# An antibody Fv against ribosomal RNA large subunit methyltransferase E

The target is ribosomal RNA large subunit methyltransferase E from the Parcubacteria group: MYRKDRKEEYYTKKAKKEGYPARSVYKLKEIDETFGVIKEGDLVLDLGSAPGSWLSYISKKAGKVYGIDENETEIGGDNIVFIRKDINDESVLDMIRGLKFDSVVADLSPKTTGIRFLDSGLSLELSERAFFIAKKVLKEGGDFVCKIFESQESSDFIKSIGPSFKMIKRFRPKAVLRKSKEFYIVAKGFKKSKLTLGDCSESSFCVKVK

The starting Fv, with its heavy (HC) and light (LC) chains each numbered sequentially: VH: QVQLQESGPGLVKPSETLSLTCTVSGFSSFVLIIHWVRQAPGKGLEWLGVIYNNGQAAYNTPFTSRLTISVDTSKNQFSLKLSSVTAADTAVYYCARRYYFVFDHWGQGTLVTVSS VL: EIVLTQSPDFQSVTPKEKVTITCRASQSVGNSLHWYQQKPDQSPKLLIKHGSLLMSGIPSRFSGSGSGTDFTLTINSLEAEDAATYYCQQLRVAPLTFGQGTKLEIK

Modelled complex:
């Protein structure tokens, strides 16, 4: 209890000192320092961007950042475009159609229901949706960063997306709470396909139950 | 795309077990969350329970002793068994997919009448 | 358990009139309240999610508002095909619950 409380308090206080809305920014900072996913001049898509800690961090390094979240943010800037939409809304892709992103980052968590297996399944649905969006909007060679909660089903998901990238790594930032099953995948070097054959998420006859 | 179809006997005798199947097609995810909801004639919607395609299920409190929800992942079929039925269990039974937090797709429903 | 209480239970309305249906939760659900329409002999259809977000394909005459404990569904100019029963639903905290329903009829 005391060790957990001090770690949470430290990062929360640090976020306030550094002008970030929440401590989650240090998760992205660690990922970026390790894997170089946000570069000067980049066009970045931030899925699940409210309250705006990741938007704030990205806007200070990238050329431009698009944030998508159903909740409001008070984070703004000349290089920030915020879209208040649920990422599951079909119109989201229309709003960013024609843009090609250097990176897509997703720090998505469902609202909890209190039923653990249900919350786990909802989290994975968000991760799958994030990748579906990323496939449509990433540049060749672009990077994808996504929050994952550990489960057998999420391991199968990660295996399924691996072929779309030159490299995929699992990474658990120090800022993640010790008891959390959360980690991130960092998928670098997106391989854009000319033909979208066998994309199970888009096929009415594809069943990926494992 | 996602389509759900309930099937099962329309008539069940009191004290027996009501058994229904929901067949899902158009599924394209590692996650499929199915709820069962029923509606007695002229009455409102009543939530029975939920199942995740990995077999884990949760039930509404009044039904915990009588209700079993299960899945056969090889057939994308979800089953409902309600034991020791009475006339009060006469209802239209729906399966519905939960996507995110809402029921975006519902089956057509199947009427089950409990009568001697 | 979160109890959802709708008002009214029943309303007979003239076409083109504005209709307002309320849903009150026994404790806060934030914005996690959703509205369904059920026409006779049909399954329910999702109209509005998260209190106010209109689903694709639903006519713009439907709107939703509210947060916390008090929610409203509004039909600004009722059409004959809107005769149905309307339900609010929450899953902020298990178990999932529905409101008792509001039946709209056309005069």
């Amino acid at each position: 209890m005391y060790r957990k409380d001090r770690k949470e308090e430290y990062y929360t206080k640090k976020a306030k000192k550094e002008g970030y809305p929440a401590r989650s920014v240090y998760k992205l900072k660690e990922i970026d320092e390790t894997f170089g996913v946000i570069k000067e001049g980049d066009l970045v898509l931030d899925l699940g961007s409210a309250p705006g800690s990741w938007l704030s961090y990205i806007s200070k390094k990238a050329g431009k950042v698009y944030g998508i979240d159903e909740n409001e943010t008070e984070i703004g800037g000349d290089n920030i475009v915020f879209i208040r939409k649920d990422i599951n809304d079909e119109s989201v892709l229309d709003m960013i159609r024609g843009l090609k992103f250097d990176s897509v980052v997703a720090d998505l968590s469902p609202k909890t229901t209190g039923i653990r297996f249900l919350d786990s399944g909802l989290s994975l649905e968000l991760s799958e949706r994030a990748f579906f969006i990323a496939k449509k909007v990433l540049k060749e060679g672009g990077d994808f960063v996504c929050k994952i909660f550990e489960s057998q089903e999420s391991s199968d998901f990660i295996k399924s997306i691996g072929p779309s990238f030159k490299m995929i790594k699992r990474f658990r930032p120090k800022a993640v709470l010790r008891k959390s099953k959360e980690f991130y995948i960092v998928a670098k070097g997106f391989k854009k396909s000319k033909l979208t054959l066998g994309d199970c998420s888009e096929s009415s006859f594809c069943v990926k139950v494992k | 795309q996602v389509q759900l179809q309930e099937s099962g006997p329309g008539l069940v005798k009191p004290s027996e077990t009501l058994s229904l199947t929901c067949t899902v097609s158009g599924f394209s995810s590692f996650v499929l969350i199915i709820h069962w909801v029923r509606q007695a004639p002229g009455k409102g919607l009543e939530w029975l329970g939920v199942i995740y395609n990995n077999g884990q299920a949760a039930y509404n409190t009044p039904f915990t002793s009588r209700l079993t929800i299960s899945v056969d992942t090889s057939k994308n079929q979800f089953s409902l068994k309600l034991s020791s039925v009475t006339a009060a269990d006469t209802a239209v039974y729906y399966c519905a997919r939960r996507y995110y937090f809402v029921f975006d797709h519902w089956g057509q429903g199947t009427l089950v009448t409990v009568s001697s | 358990e979160i109890v959802l209480t709708q008002s009214p239970d029943f309303q007979s309305v003239t076409p083109k009139e504005k209709v307002t249906i309320t849903c009150r939760a026994s404790q806060s659900v934030g914005n996690s309240l959703h509205w369904y329409q059920q026409k006779p002999d049909q399954s329910p259809k999702l109209l509005i999610k998260h209190g106010s977000l209109l689903m694709s394909g639903i006519p713009s005459r439907f709107s939703g508002s509210g947060s916390g404990t008090d929610f409203t569904l509004t039909i600004n100019s009722l059409e004959a095909e809107d005769a149905a029963t309307y339900y609010c639903q929450q899953l902020r905290v298990a178990p999932l619950t529905f409101g008792q329903g509001t039946k709209l009829e056309i005069k």

All structures and binding effects described here are computed predictions, not measurements.

## The first heavy-chain loop

The first trial is HC F30D. HC Phe30 rests against the target's Glu128, Asp156, Phe157 and Ser160, and its backbone hydrogen-bonds to Glu128 (residues without a chain label are the target's). The way I see it, this is a large predicted loss for binding. The variant cannot be placed reliably on the target. Probably a carboxylate both forfeits the ring's packing and repels the nearby acids.

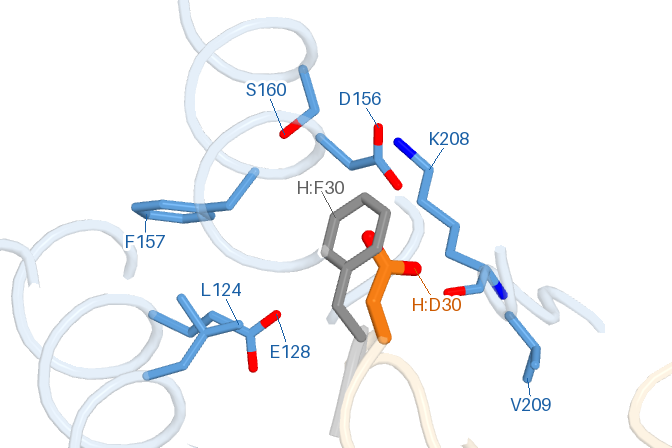
HC F30D laid onto the starting complex near Glu128, Asp156 and Phe157, with the old side chain gray, the new one orange and target residues blue. Only one of the repeated predictions is pictured each time, with dashes for its possible hydrogen bonds; the text follows the consensus of the predictions, so the two can differ.

Next door, HC V31M replaces a valine that fits against Gly121, Leu124 and Glu125. The computed outcome is a large loss of binding. Again no dependable complex emerges, and I suspect methionine is too long to sit so close to the helix.

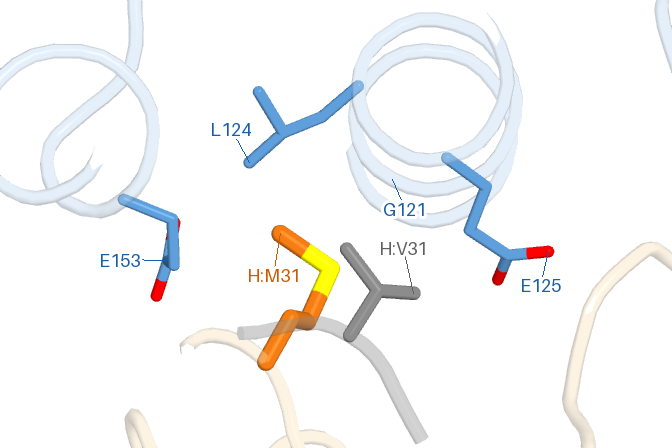
HC V31M with target Gly121, Leu124, Glu125 and Glu153.

## The loops along the Phe117–Arg129 helix

HC Y99R changes a CDR-H3 tyrosine that hydrogen-bonds to Asn88 and leans on Glu125. Set against the starting design, the variant is predicted to bind tighter, and it becomes the current lead. The arginine forms a salt bridge with Glu125, while HC Tyr100 settles against Asn88, Glu125 and Arg129. Charge pairing and the neighbor's closer fit probably outweigh a lost contact between HC Asn76 and Val207.

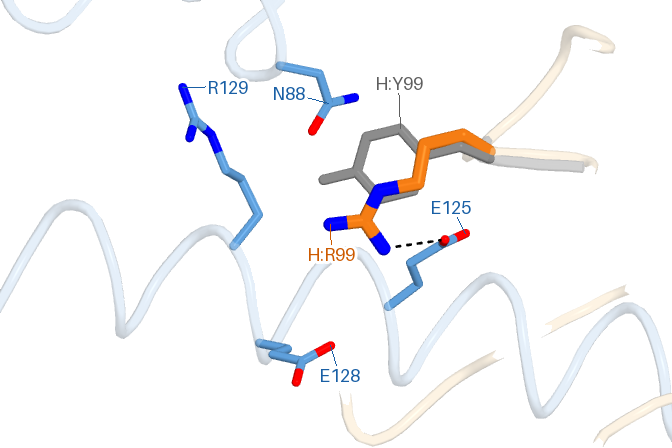
HC Y99R among target Asn88, Glu125, Glu128 and Arg129.

The next trial is HC Y52L + LC V93N. HC Tyr52 contacts Phe117, Gly121 and Glu153, whereas LC Val93 only grazes Thr113. The pair is expected to make a better binder than the current lead, and both changes are kept. HC Leu52 lies on Phe117 and Leu118, a plausible hydrophobic match, and LC Asn93 remains peripheral. HC Asn53 also reaches Phe205, and LC Ala94 gains a main-chain hydrogen bond with Thr113. Neither change can take the credit alone.

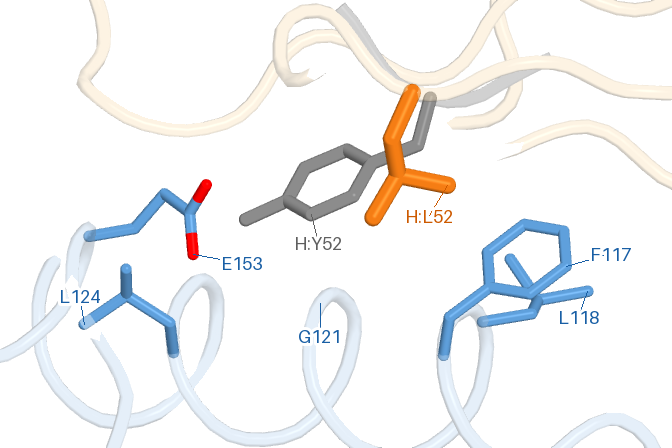
HC Y52L near target Phe117, Leu118, Gly121 and Glu153.

HC F30P + HC Y100F alters two aromatics. HC Phe30 now touches Asp199 and Cys200 besides its earlier partners, and HC Tyr100 lies against Asn88, Glu125 and Arg129. Carrying both changes, the Fv is modelled to bind worse than the current lead. HC Phe100 preserves the tyrosine's contacts, but HC Pro30 touches only Glu128 and loses the backbone hydrogen bond, and the Fv shifts. I suspect the proline, which has no amide hydrogen, though this trial does not isolate it.

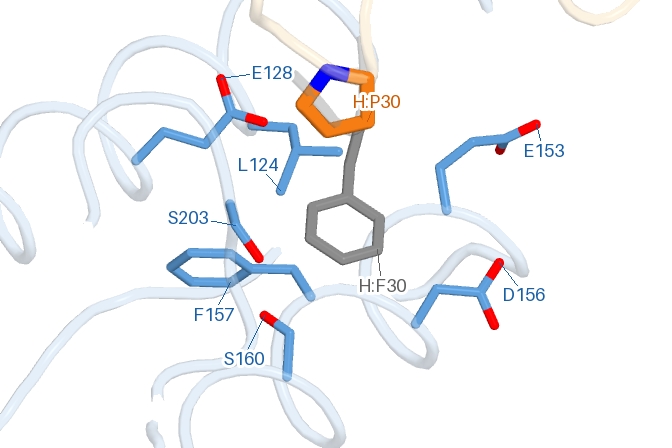
HC F30P with target Glu128, Asp156, Phe157 and Ser160.

HC F101S removes a ring that sits against Pro110 and Leu126. I read the prediction as a gain for binding, and the serine joins the current lead. It only brushes Lys111, Leu122 and Glu125, and both the HC Asn53 contact with Phe205 and the LC Ala94 bond to Thr113 disappear. The contacts do not explain this gain; perhaps the ring is too bulky here.

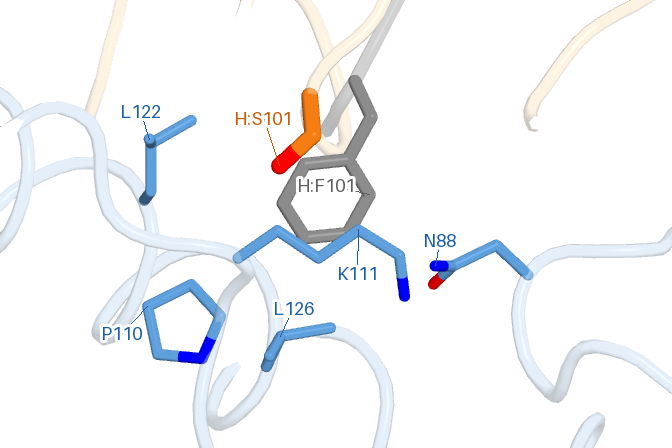
HC F101S near target Pro110, Lys111, Leu122 and Leu126.

## Around Lys111 and Leu122

In HC R98Q + LC N31D, the outgoing arginine rests on Leu122 and the outgoing asparagine hardly reaches Lys111. The predicted outcome is no real change in binding, so the current lead stands. HC Gln98 retains the Leu122 contact, LC Asp31 forms a salt bridge with Lys111, and LC Ala94 regains its bond to Thr113. These additions bring no evident benefit.

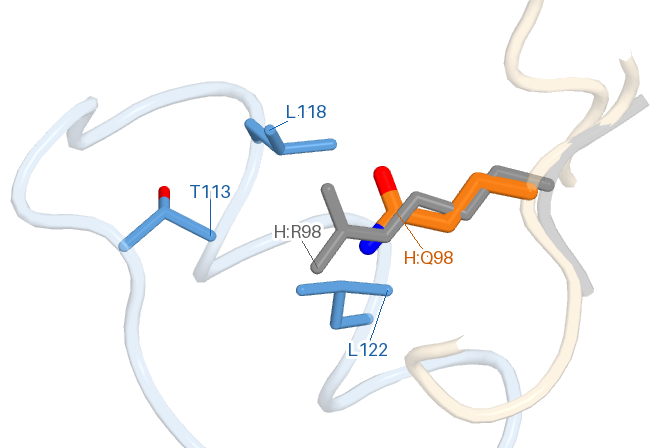
HC R98Q, from the paired change, with target Thr113, Leu118 and Leu122.

LC S32N enlarges a CDR-L1 serine at the very edge of Lys111. Compared with the current lead, the variant is computed to bind about the same and is set aside. The asparagine makes fuller contact with the lysine, apparently too little to matter alone.

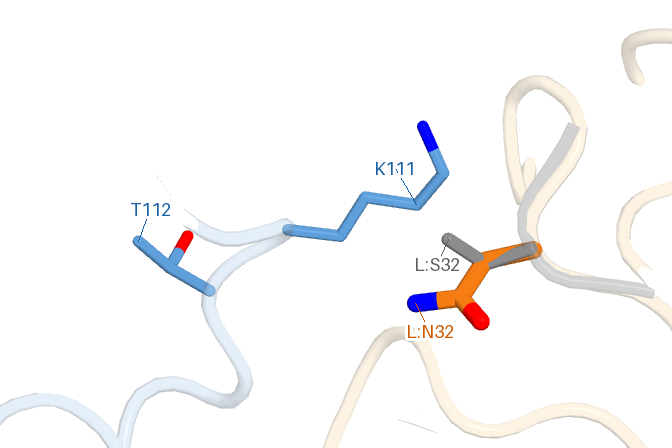
LC S32N beside target Lys111 and Thr112.

LC N31D by itself replaces the asparagine that skims Lys111. The result is expected to be on par with the current lead and is not kept. The salt bridge to Lys111 forms again, but the cost of drawing charged groups out of water may cancel its attraction.

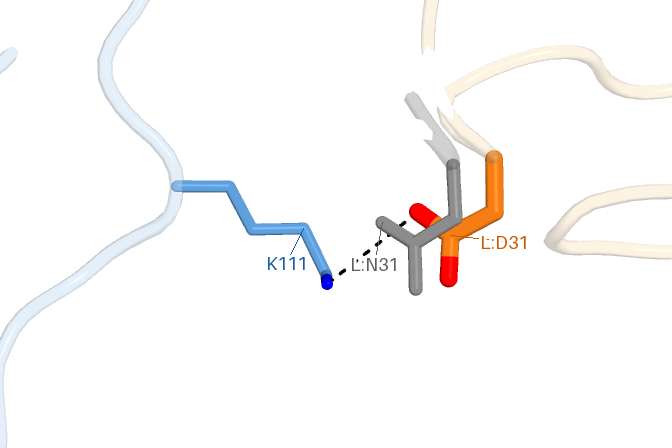
LC N31D facing target Lys111.

HC R98Q by itself removes the charge from the side chain lying on Leu122. With this change, the Fv is predicted to bind like the current lead, which stays in place. Glutamine keeps that contact, and the bond between LC Ala94 and Thr113 returns. The position seems not to need a positive charge.

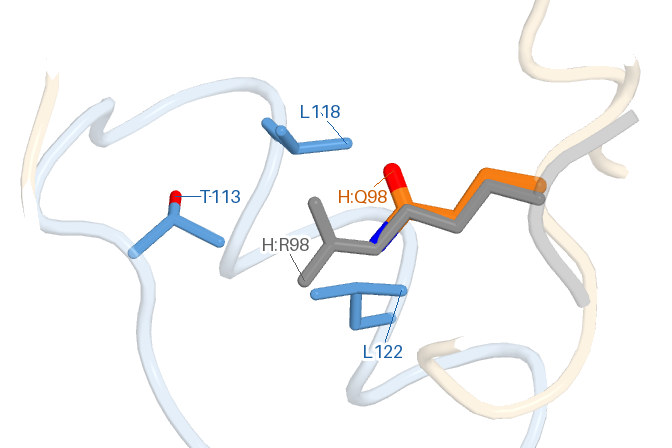
HC R98Q alone, with target Thr113, Leu118 and Leu122.

## The patch between Glu128 and Phe157

HC F30N puts a small amide in place of the ring that spans Glu128, Asp156, Phe157 and Ser160. As I see it, this is a predicted loss for binding. The asparagine keeps the backbone hydrogen bond to Glu128 and adds another through its side chain, but leaves the rest of the patch uncovered. A hydrogen bond is apparently a poor substitute for broad aromatic packing.

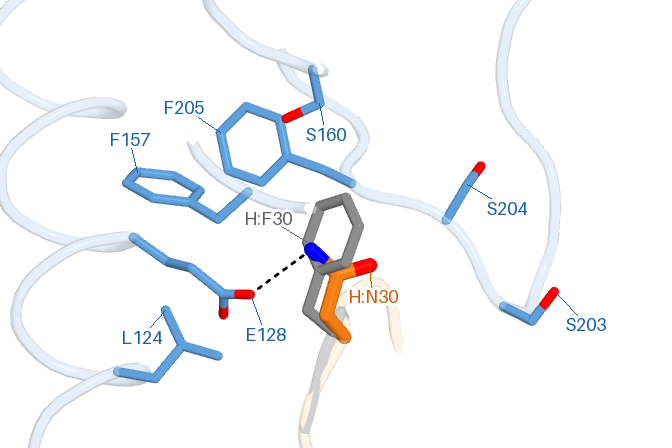
HC F30N near target Leu124, Glu128, Phe157 and Ser160.

## Where CDR-H3 and the light chain meet Lys111–Thr113

HC R98Q + LC N31D + LC S32N changes the arginine on Leu122 together with both residues on the fringe of Lys111. The computed outcome is a gain in binding, and all three enter the current lead. HC Gln98 stays on Leu122, while Lys111 pairs with LC Asp31 and is flanked by LC Asn32 and HC Ser101. HC Tyr100 adds contact with Leu126, as does LC Lys49 with Asp86. Against that, LC Asp31 sits near the like-charged Glu70, and HC Arg99 loses a salt bridge to Glu128. Since each change is neutral alone, I infer that they cooperate, perhaps by enclosing Lys111.

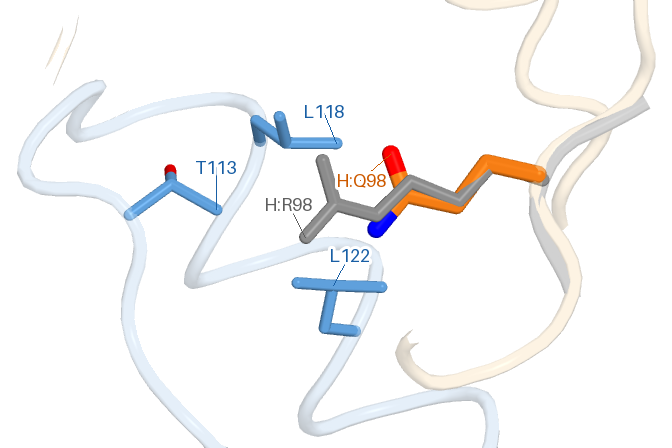
HC R98Q, from the triple change, with target Thr113, Leu118 and Leu122.

LC L96V shortens a CDR-L3 leucine that has only glancing contact with Thr113. Next to the current lead, the variant is predicted to bind far more weakly. No convincing bound arrangement is found, which so marginal a contact cannot explain. This position usually lies where the two antibody chains meet, so the leucine may support the binding loops.

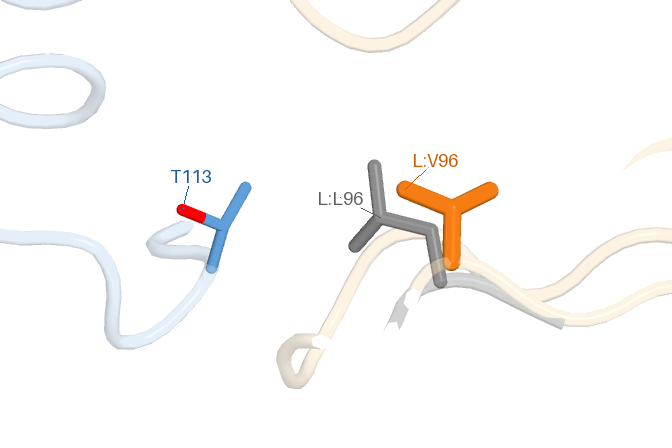
LC L96V laid onto the current lead's complex, beside target Thr113.

## The Val207–Val209 strand and the loops bearing Asp86 and Lys111

The next trial is HC F27D + HC N54F + HC Y100K. HC Phe27 shares a main-chain hydrogen bond with Val209, HC Asn54 hydrogen-bonds to Glu153, and HC Tyr100 nestles among Asn88, Glu125, Leu126 and Arg129. The combination is expected to be a far poorer binder than the current lead. HC Asp27 has no lasting contact, HC Phe54 touches Leu124 and Glu153 without the hydrogen bond, and HC Lys100 forms salt bridges with Glu70 and Asp86. The Fv shifts, and HC Ser29 loses its bond to Glu128. The new ion pairs seem unable to offset these losses, but I cannot blame any single change.

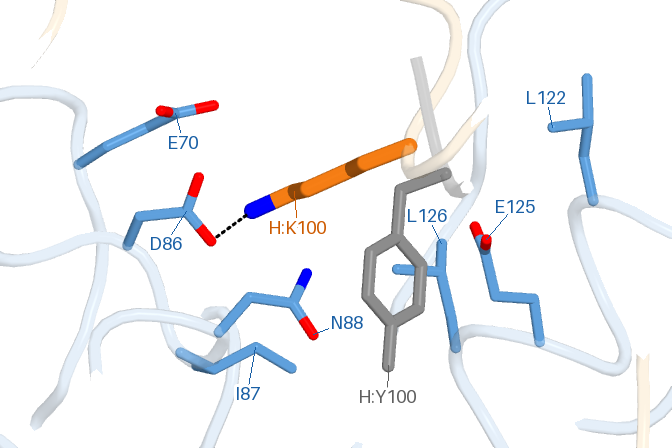
HC Y100K among target Glu70, Asp86, Asn88, Glu125 and Leu126.

HC S28D + HC F30V + LC K49H involves both chains. HC Ser28 hydrogen-bonds to the Val207 backbone and touches Lys208, HC Phe30 covers its usual patch plus Cys200, and the framework residue LC Lys49 forms salt bridges with Asp86 and Asp89. Carrying these changes, the Fv is modelled to bind far worse than the current lead. It shifts on the target, HC Asp28 disengages, HC Val30 retains only Glu128 and Phe157, and LC His49 scarcely reaches Asp86. Each change gives up something, so any of them could contribute.

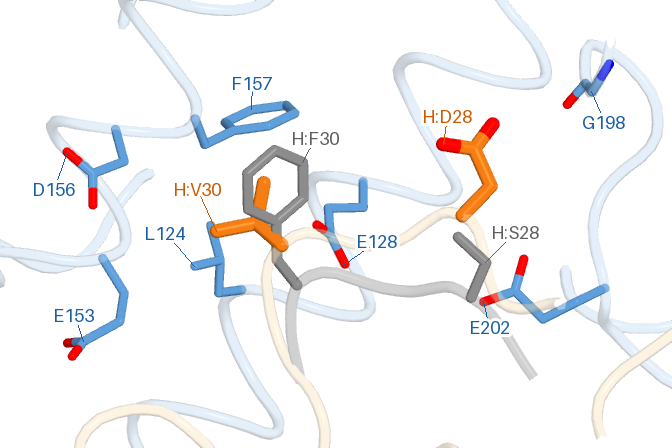
HC F30V and HC S28D near target Glu128, Asp156, Phe157 and Glu202.

LC N32Y replaces the asparagine lying against Lys111. To my eye, the prediction is a large loss for binding. Tyrosine still touches Lys111, but HC Ser101 no longer does, and LC Lys49 loses its packing against Asp86 and its salt bridge to Asp89. The bulky ring may wedge these neighbors away from the target.

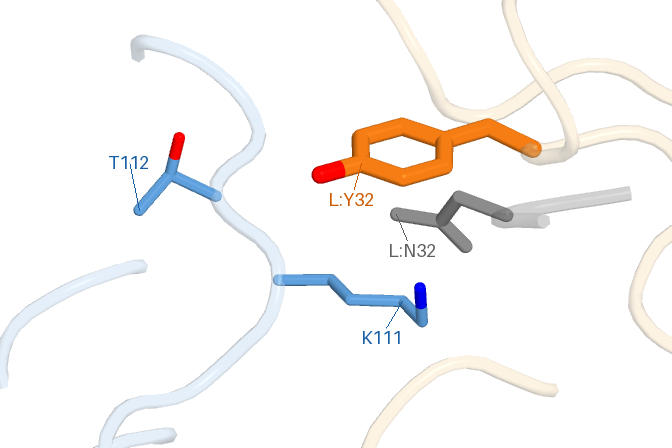
LC N32Y beside target Lys111 and Thr112.

## The whole interface

The best design carries HC Y52L + HC R98Q + HC Y99R + HC F101S + LC N31D + LC S32N + LC V93N and is predicted to bind far better than the starting Fv.

Its sequence: VH: QVQLQESGPGLVKPSETLSLTCTVSGFSSFVLIIHWVRQAPGKGLEWLGVILNNGQAAYNTPFTSRLTISVDTSKNQFSLKLSSVTAADTAVYYCARQRYSVFDHWGQGTLVTVSS VL: EIVLTQSPDFQSVTPKEKVTITCRASQSVGDNLHWYQQKPDQSPKLLIKHGSLLMSGIPSRFSGSGSGTDFTLTINSLEAEDAATYYCQQLRNAPLTFGQGTKLEIK

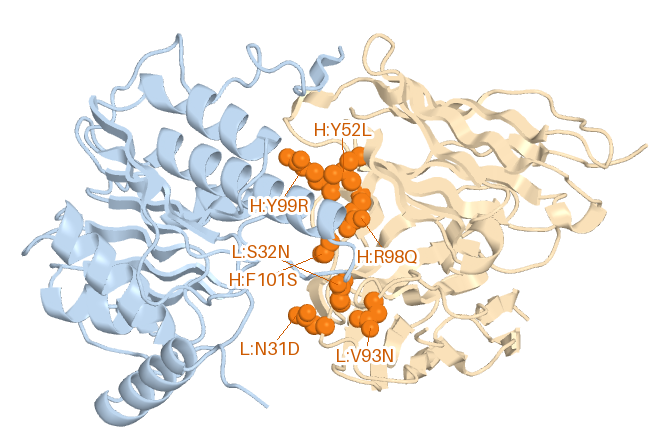
The whole final complex, with the target pale blue, the binder pale orange and the side chains that differ from the start as orange spheres.

Along the target's helices, the predictions favor an aromatic ring at HC 30, a compact valine at HC 31 and a positive charge at HC 99 facing Glu125. Leucine at HC 52 appears to suit Phe117 and Leu118, though it is tested only alongside LC Asn93. Around Lys111, they favor small polar side chains: serine at HC 101, and LC Asp31 with LC Asn32 when combined with HC Gln98.

They also favor keeping LC Leu96 and, on the weaker evidence of combined changes, a ring at HC 100, the HC Asn54 bond to Glu153, the CDR-H1 hydrogen bonds to the Val207–Val209 strand, and LC Lys49 opposite Asp86 and Asp89. They argue against giving up the ring at HC 30, adding bulk at HC 31 or LC 32, and assuming that a new salt bridge alone will improve binding.